User: The target is an ArsR family transcriptional regulator from Rudaea sp., possibly just one domain of it.
Target sequence: MPYRRGRILALLKVSNENGMSGPLLRTTLQGFGYKCDADTFAIDIDWLSRHGLLRSRDVGGIEMTTLTQRGRDVVTGNLEIPGVKLIED
Starting binder, a 90-residue minibinder: SSEKAIEIIKKEIKTSKEGSEEMEELIKELKEFDKFAEEIAKKGKEEFEKEFKKRVKKILKKYKKYPKAAKIFGAFAAHVAALILEKIDN

Backbone model:
Amino acid sequence: MPYRRGRILALLKVSNENGMSGPLLRTTLQGFGYKCDADTFAIDIDWLSRHGLLRSRDVGGIEMTTLTQRGRDVVTGNLEIPGVKLIED
Amino acid sequence: SSEKAIEIIKKEIKTSKEGSEEMEELIKELKEFDKFAEEIAKKGKEEFEKEFKKRVKKILKKYKKYPKAAKIFGAFAAHVAALILEKIDN
Repeated sequence: MPYRRGRILALLKVSNENGMSGPLLRTTLQGFGYKCDADTFAIDIDWLSRHGLLRSRDVGGIEMTTLTQRGRDVVTGNLEIPGVKLIED
Repeated sequence: SSEKAIEIIKKEIKTSKEGSEEMEELIKELKEFDKFAEEIAKKGKEEFEKEFKKRVKKILKKYKKYPKAAKIFGAFAAHVAALILEKIDN
């Protein structure tokens, strides 16, 4: 879902260099009303990673995600990629 | 610290329109937990892991009747653990 992917990137932008853990990202998306079971979340993270918009790493069994420069350019409107839609909040 | 993660959680709570007393208490708990975690991180990895698990168990018991608050706290605790352990190991 393009709006869910856009929300992920927006959340990572607000988190800055710290990034967000997968569990916190997923819980936060659900709190904003997105349908986001574990498989749906993993598909979005993989899609965003394959398109170079975020990086994912494992820290003690916990997924950590951070925004790439390319992902930041998408969130700021400097780059447009089909499959990502931004929500003004 | 995890101040930005807490701000994101506050925004989520406002957007979901679940402004209950339990959720406002949760925000206070997250702030206190974040401070606690930073303090025990200074004591080294072994002491951090021991004290962190102990505090997480205590807080989850407190929110036993509030599954949404417990879920948010659990996700936040995982986030804090990952950030601190990464720092210790690097």
How does it sit?

Reply: The structures and binding effects here are all model predictions, so experiments might show something different. The binder engages through two helices. On helix 1, Ile8 and Ile9 meet target Val14, Met20 and Leu24, while Glu12 and Thr15 reach target Thr28, Gly31 and Phe32.

On helix 4, Lys71 hydrogen-bonds to target Gln30, and Ala75 rests against target Pro23, Leu24 and Thr27. Binder His79 lies against target Met20 and Leu24 and hydrogen-bonds to the Ser21 backbone. Binder Ala82 and Leu83 together cover target Asn18, Val59, Ile62 and Met64, and binder Glu86 forms a salt bridge with target Arg57.

User: What does binder Glu12 to Trp do?

Reply: It is predicted to be neutral. Glu touches target Thr28 and Gly31, whereas Trp leaves Thr28, reaches Phe32 and hydrogen-bonds to the Gly31 backbone. The gains and the loss may cancel. The starting design remains the incumbent, the best so far, on which each variant is built.

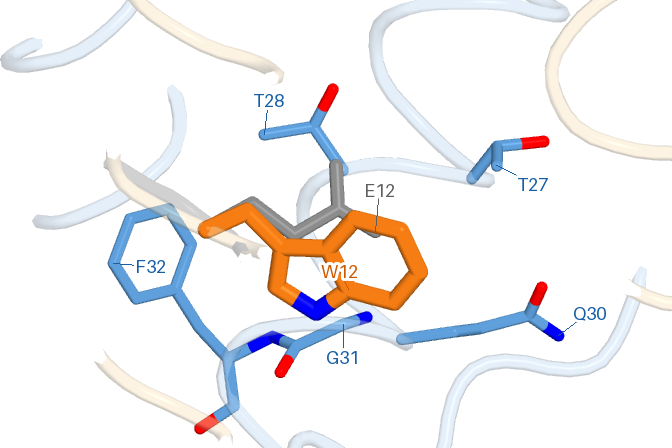
Glu12 to Trp near target Thr28, Gly31 and Phe32, with the old side chain gray, the new one orange and target residues blue. Each close-up shows one of several predicted models, with close polar atoms joined by dashes; a bond that most other predictions lack is treated as absent in the text.

User: And His79 to Lys with Glu86 to Asn?

Reply: That variant ranks far worse, and the model cannot place it reliably on the target. Lys lacks the ring that sits against target Met20 and Leu24, and uncharged Asn cannot form the salt bridge with target Arg57. Either substitution, or both, could be responsible.

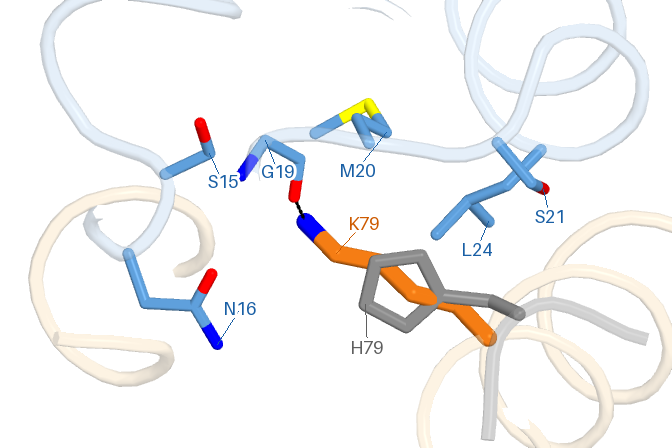
His79 to Lys near target Met20, Ser21 and Leu24.

User: What about Phe76 to Ile?

Reply: The calculation disfavors it. Both side chains only graze target Leu24, but binder Ile8 loses target Val14 and binder Thr15 loses target Phe32. The aromatic ring may help hold helix 1 in position.

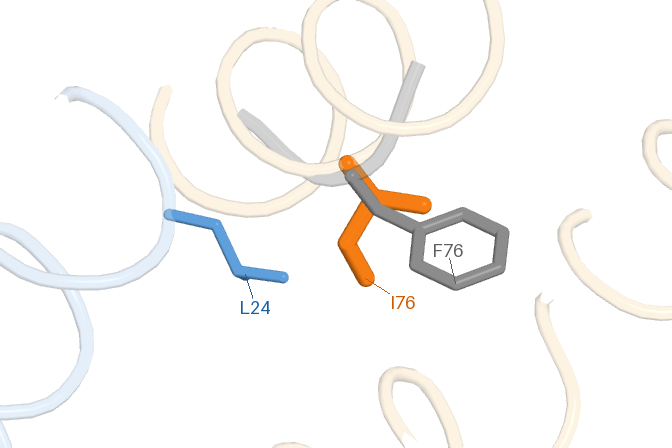
Phe76 to Ile beside target Leu24.

User: Ala81 to Leu?

Reply: This variant is expected to be a stronger binder and becomes the incumbent. Ala hardly reaches target Ile62, while Leu settles against it. The longer side chain probably buries more of that hydrophobic strand residue.

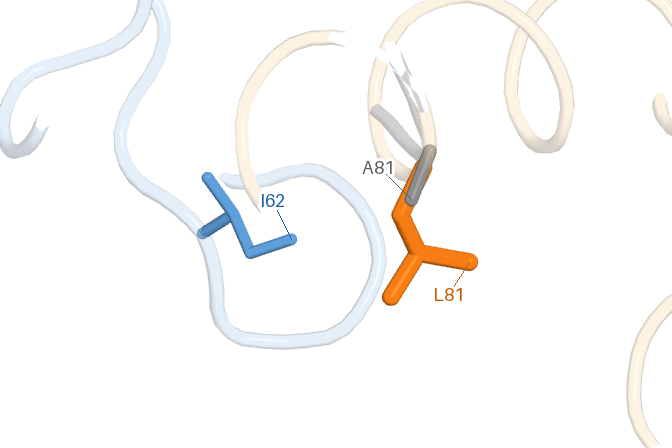
Ala81 to Leu beside target Ile62.

User: How do Lys11 to Glu and Ala78 to Leu fare together?

Reply: They rank better, and both are carried forward. Position 11 only brushes target Phe32 either way. Leu78 keeps Ala's contact with target Pro23 and adds Ile62, while binder Lys71 gains target Thr27. Bridging two nonpolar residues is a plausible benefit, though the pair shares the credit.

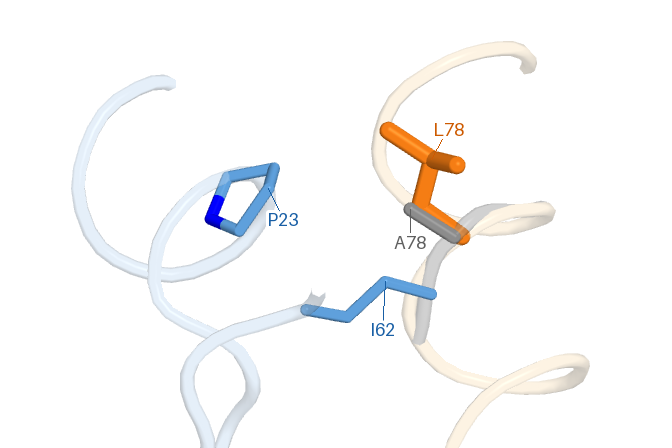
Ala78 to Leu near target Pro23 and Ile62.

User: Ala75 to Ser with Leu78 to Glu?

Reply: The combination is predicted to be deleterious. Ser75 gains a hydrogen bond to target Thr27 but gives up Pro23, and Glu78 keeps target Pro23 but loses Ile62. The new bond apparently cannot pay for making this patch more polar, although the two effects are not separated.

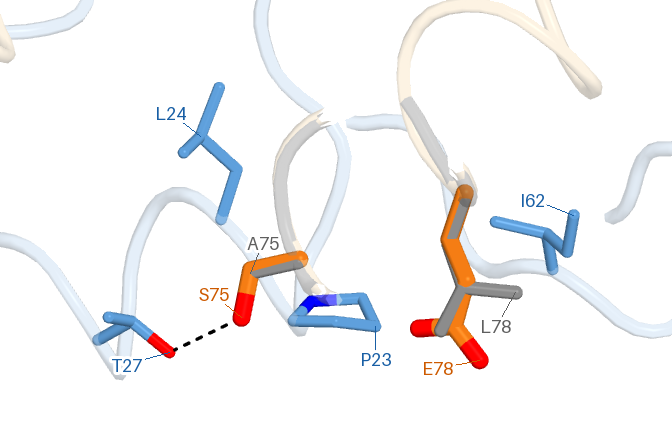
Ala75 to Ser and Leu78 to Glu near target Pro23, Leu24, Thr27 and Ile62.

User: What happens with Glu12 to Val?

Reply: The calculation favors it, making this the new incumbent. In the preceding design, Glu touches target Gly31 and Phe32. Val keeps both and adds Thr28, which binder Ile8 now reaches too. A compact nonpolar side chain may let helix 1 nestle closer, in a way bulky Trp does not.

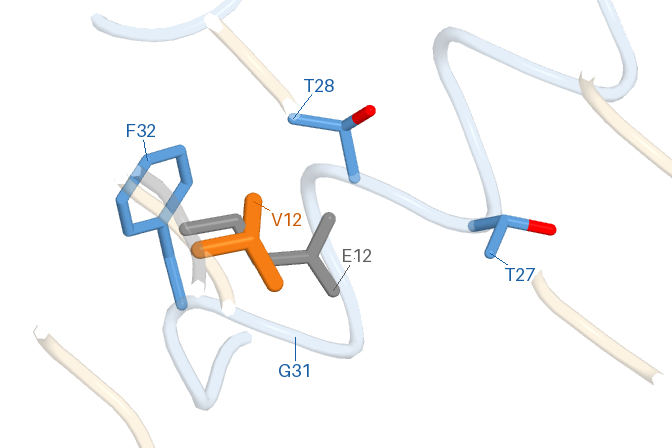
Glu12 to Val near target Thr28, Gly31 and Phe32.

User: Glu11 to Asp plus Leu81 to Lys?

Reply: The ranking is essentially unchanged, so the incumbent stays. Shorter Asp11 retains little of the contact Glu now makes with target Phe32. Lys81 still lies against target Ile62, perhaps because its long hydrocarbon stretch can stand in for Leu.

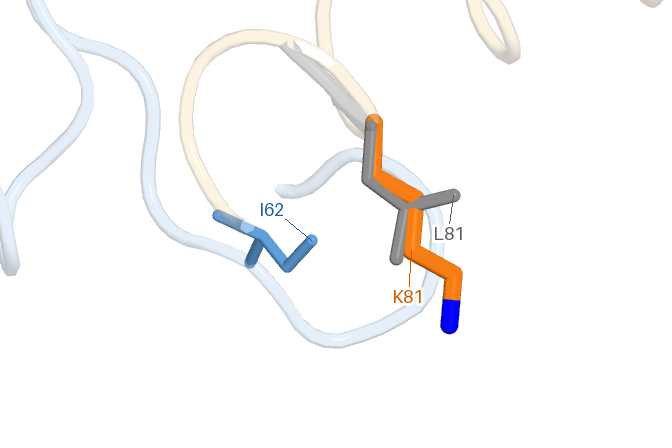
Leu81 to Lys beside target Ile62.

User: And Ile72 to Ser?

Reply: A weaker binder is expected. Both residues only skim target Thr27, so the contacts offer no explanation. Small, polar Ser might support the binder's own fold less well.

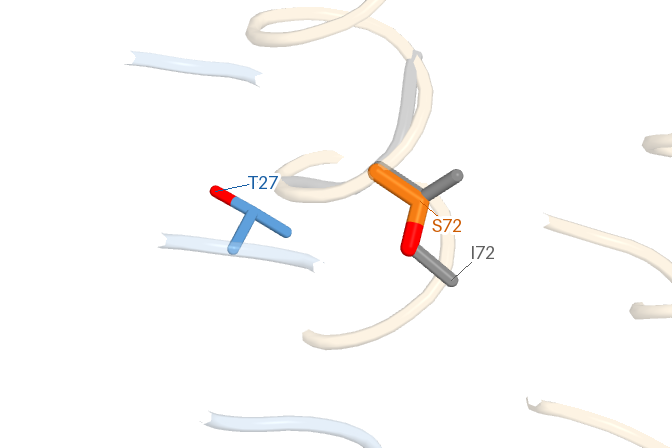
Ile72 to Ser beside target Thr27.

User: What does Thr15 to Lys change?

Reply: It ranks about level with the incumbent and is not kept. Both side chains lean on target Phe32, suggesting that this contact tolerates extra length and a charged tip.

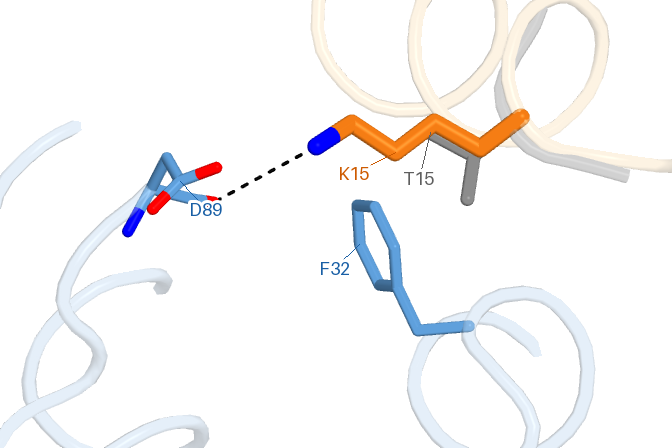
Thr15 to Lys near target Phe32 and Asp89.

User: Ser2 to Leu?

Reply: It ranks worse. Neither residue makes lasting contact with the target from this terminal loop, and binder His79 even gains a hydrogen bond to target Ser21. The contacts do not account for the decline.

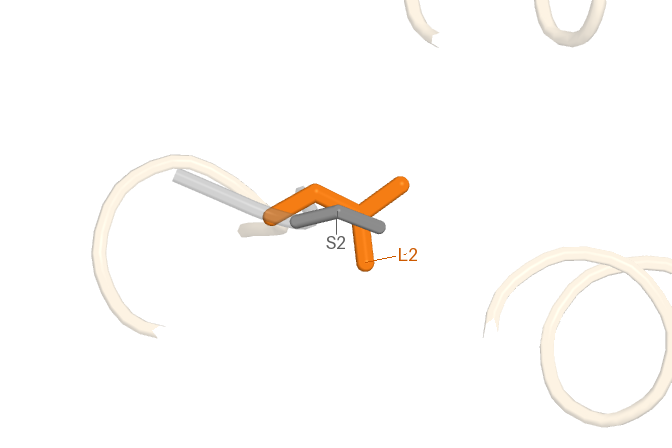
Ser2 to Leu, with no target residue close enough to draw.

User: How about Ser1 to His with Ser16 to Thr?

Reply: The pair is disfavored by the calculation. Position 1 shifts its faint contact from target Asn18 to Asn16, position 16 stays marginal to target Gly31, and binder Leu83 picks up target Asn18. These small changes reveal no clear cause.

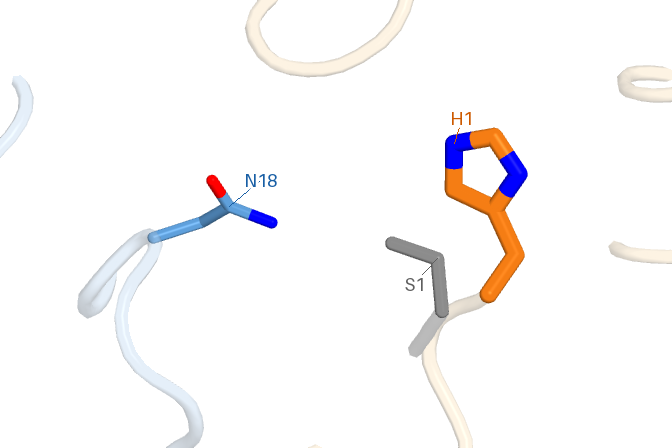
Ser1 to His near target Asn18.

User: Leu78 to Asp?

Reply: This substitution is predicted to be deleterious. Asp keeps target Ile62 but loses Pro23, although binder Leu83 gains target Asn18. A short carboxylate is probably costly to bury and cannot span both nonpolar residues. Glu likewise reaches only one of them.

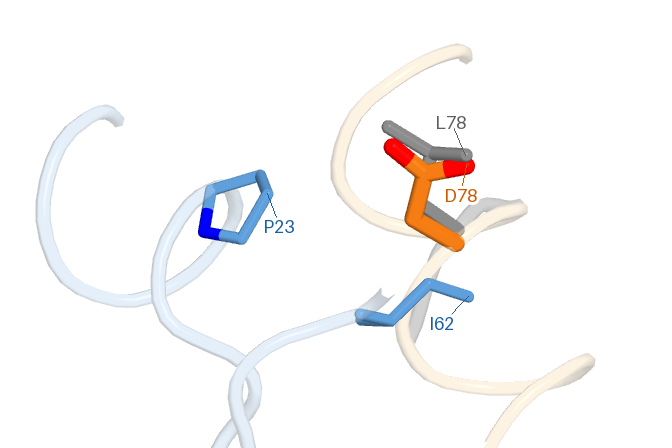
Leu78 to Asp near target Pro23 and Ile62.

User: And Arg55 to Glu?

Reply: The predicted effect is neutral, and Arg stays. Neither side chain engages the target from helix 3, which probably explains why reversing the charge matters so little.

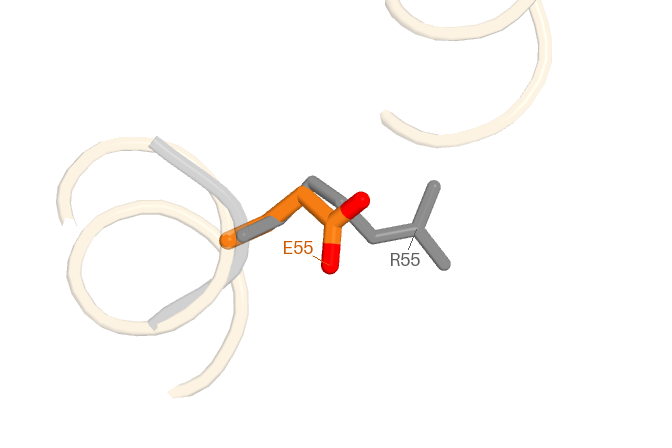
Arg55 to Glu, with no target residue within drawing range.

User: What about Glu11 to Asp alone?

Reply: It ranks no differently to speak of, so Glu remains. Asp again loosens the contact with target Phe32, which therefore seems to contribute little. This also suggests that Lys81 is tolerated in its own right in the earlier pair.

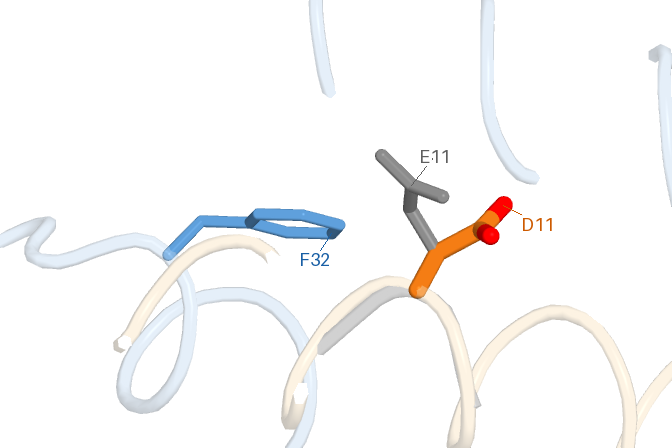
Glu11 to Asp beside target Phe32.

User: Lys4 to Phe with Leu81 to Asn?

Reply: That variant is expected to be a weaker binder. Lys4 only brushes target Val14, Ser15 and Asn16, while Phe makes fuller contact with the latter two. Asn81 still meets target Ile62, and binder Leu83 gains target Asn18. Asn offers less hydrocarbon than Leu or Lys, and Phe faces polar partners, so either could be at fault.

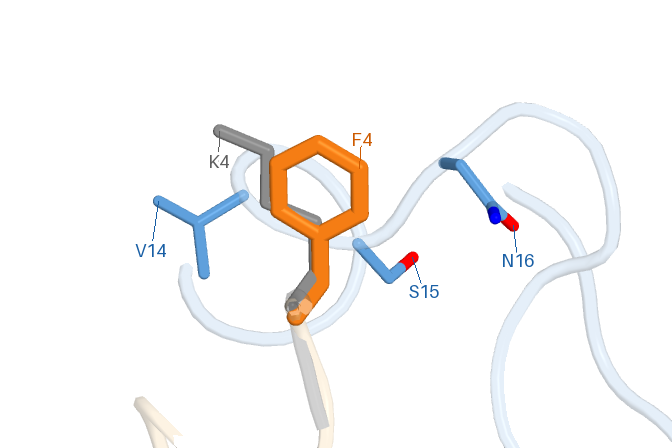
Lys4 to Phe near target Val14, Ser15 and Asn16.

User: Which design comes out best overall?

Reply: The incumbent carrying Lys11 to Glu, Glu12 to Val, Ala78 to Leu and Ala81 to Leu ranks far better than the start, and its interface is predicted with confidence.
Final sequence: SSEKAIEIIKEVIKTSKEGSEEMEELIKELKEFDKFAEEIAKKGKEEFEKEFKKRVKKILKKYKKYPKAAKIFGAFALHVLALILEKIDN

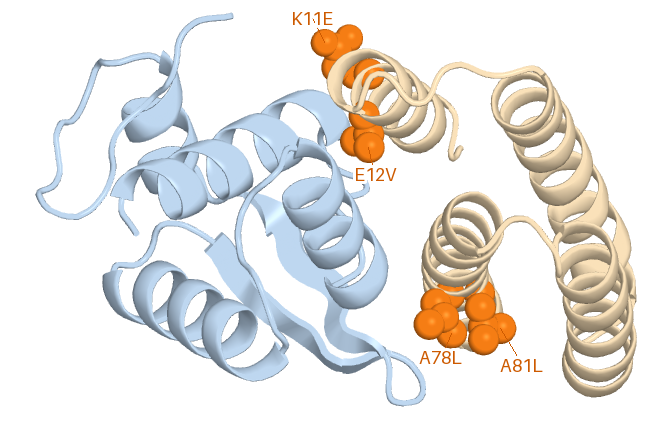
The final complex, with the target pale blue, the binder pale orange and side chains that differ from the start as orange spheres.

User: So what does this target want from a binder?

Reply: The predictions favor a largely nonpolar face with a few polar anchors. On helix 1, Ile8 and Ile9 cover the target's Leu11, Val14, Met20 and Leu24, and compact Val12 fits against its Thr28, Gly31 and Phe32. Binder positions 11 and 15 are more permissive.

On helix 4, the predictions favor Leu78 spanning target Pro23 and Ile62, and a side chain with ample hydrocarbon at 81, Leu or Lys, against Ile62. Small Ala75 and Ala82 complete that face with Leu83. The anchors are binder Lys71 to target Gln30, His79 to the target Ser21 backbone, and Glu86 to target Arg57.

The calculations argue against acidic residues at 78, replacing His79 and Glu86 together, and shrinking Phe76 or Ile72, even though those two scarcely meet the target. Extra bulk near the binder's N-terminus brings no predicted gain, and an added hydrogen bond does not by itself ensure a better ranking.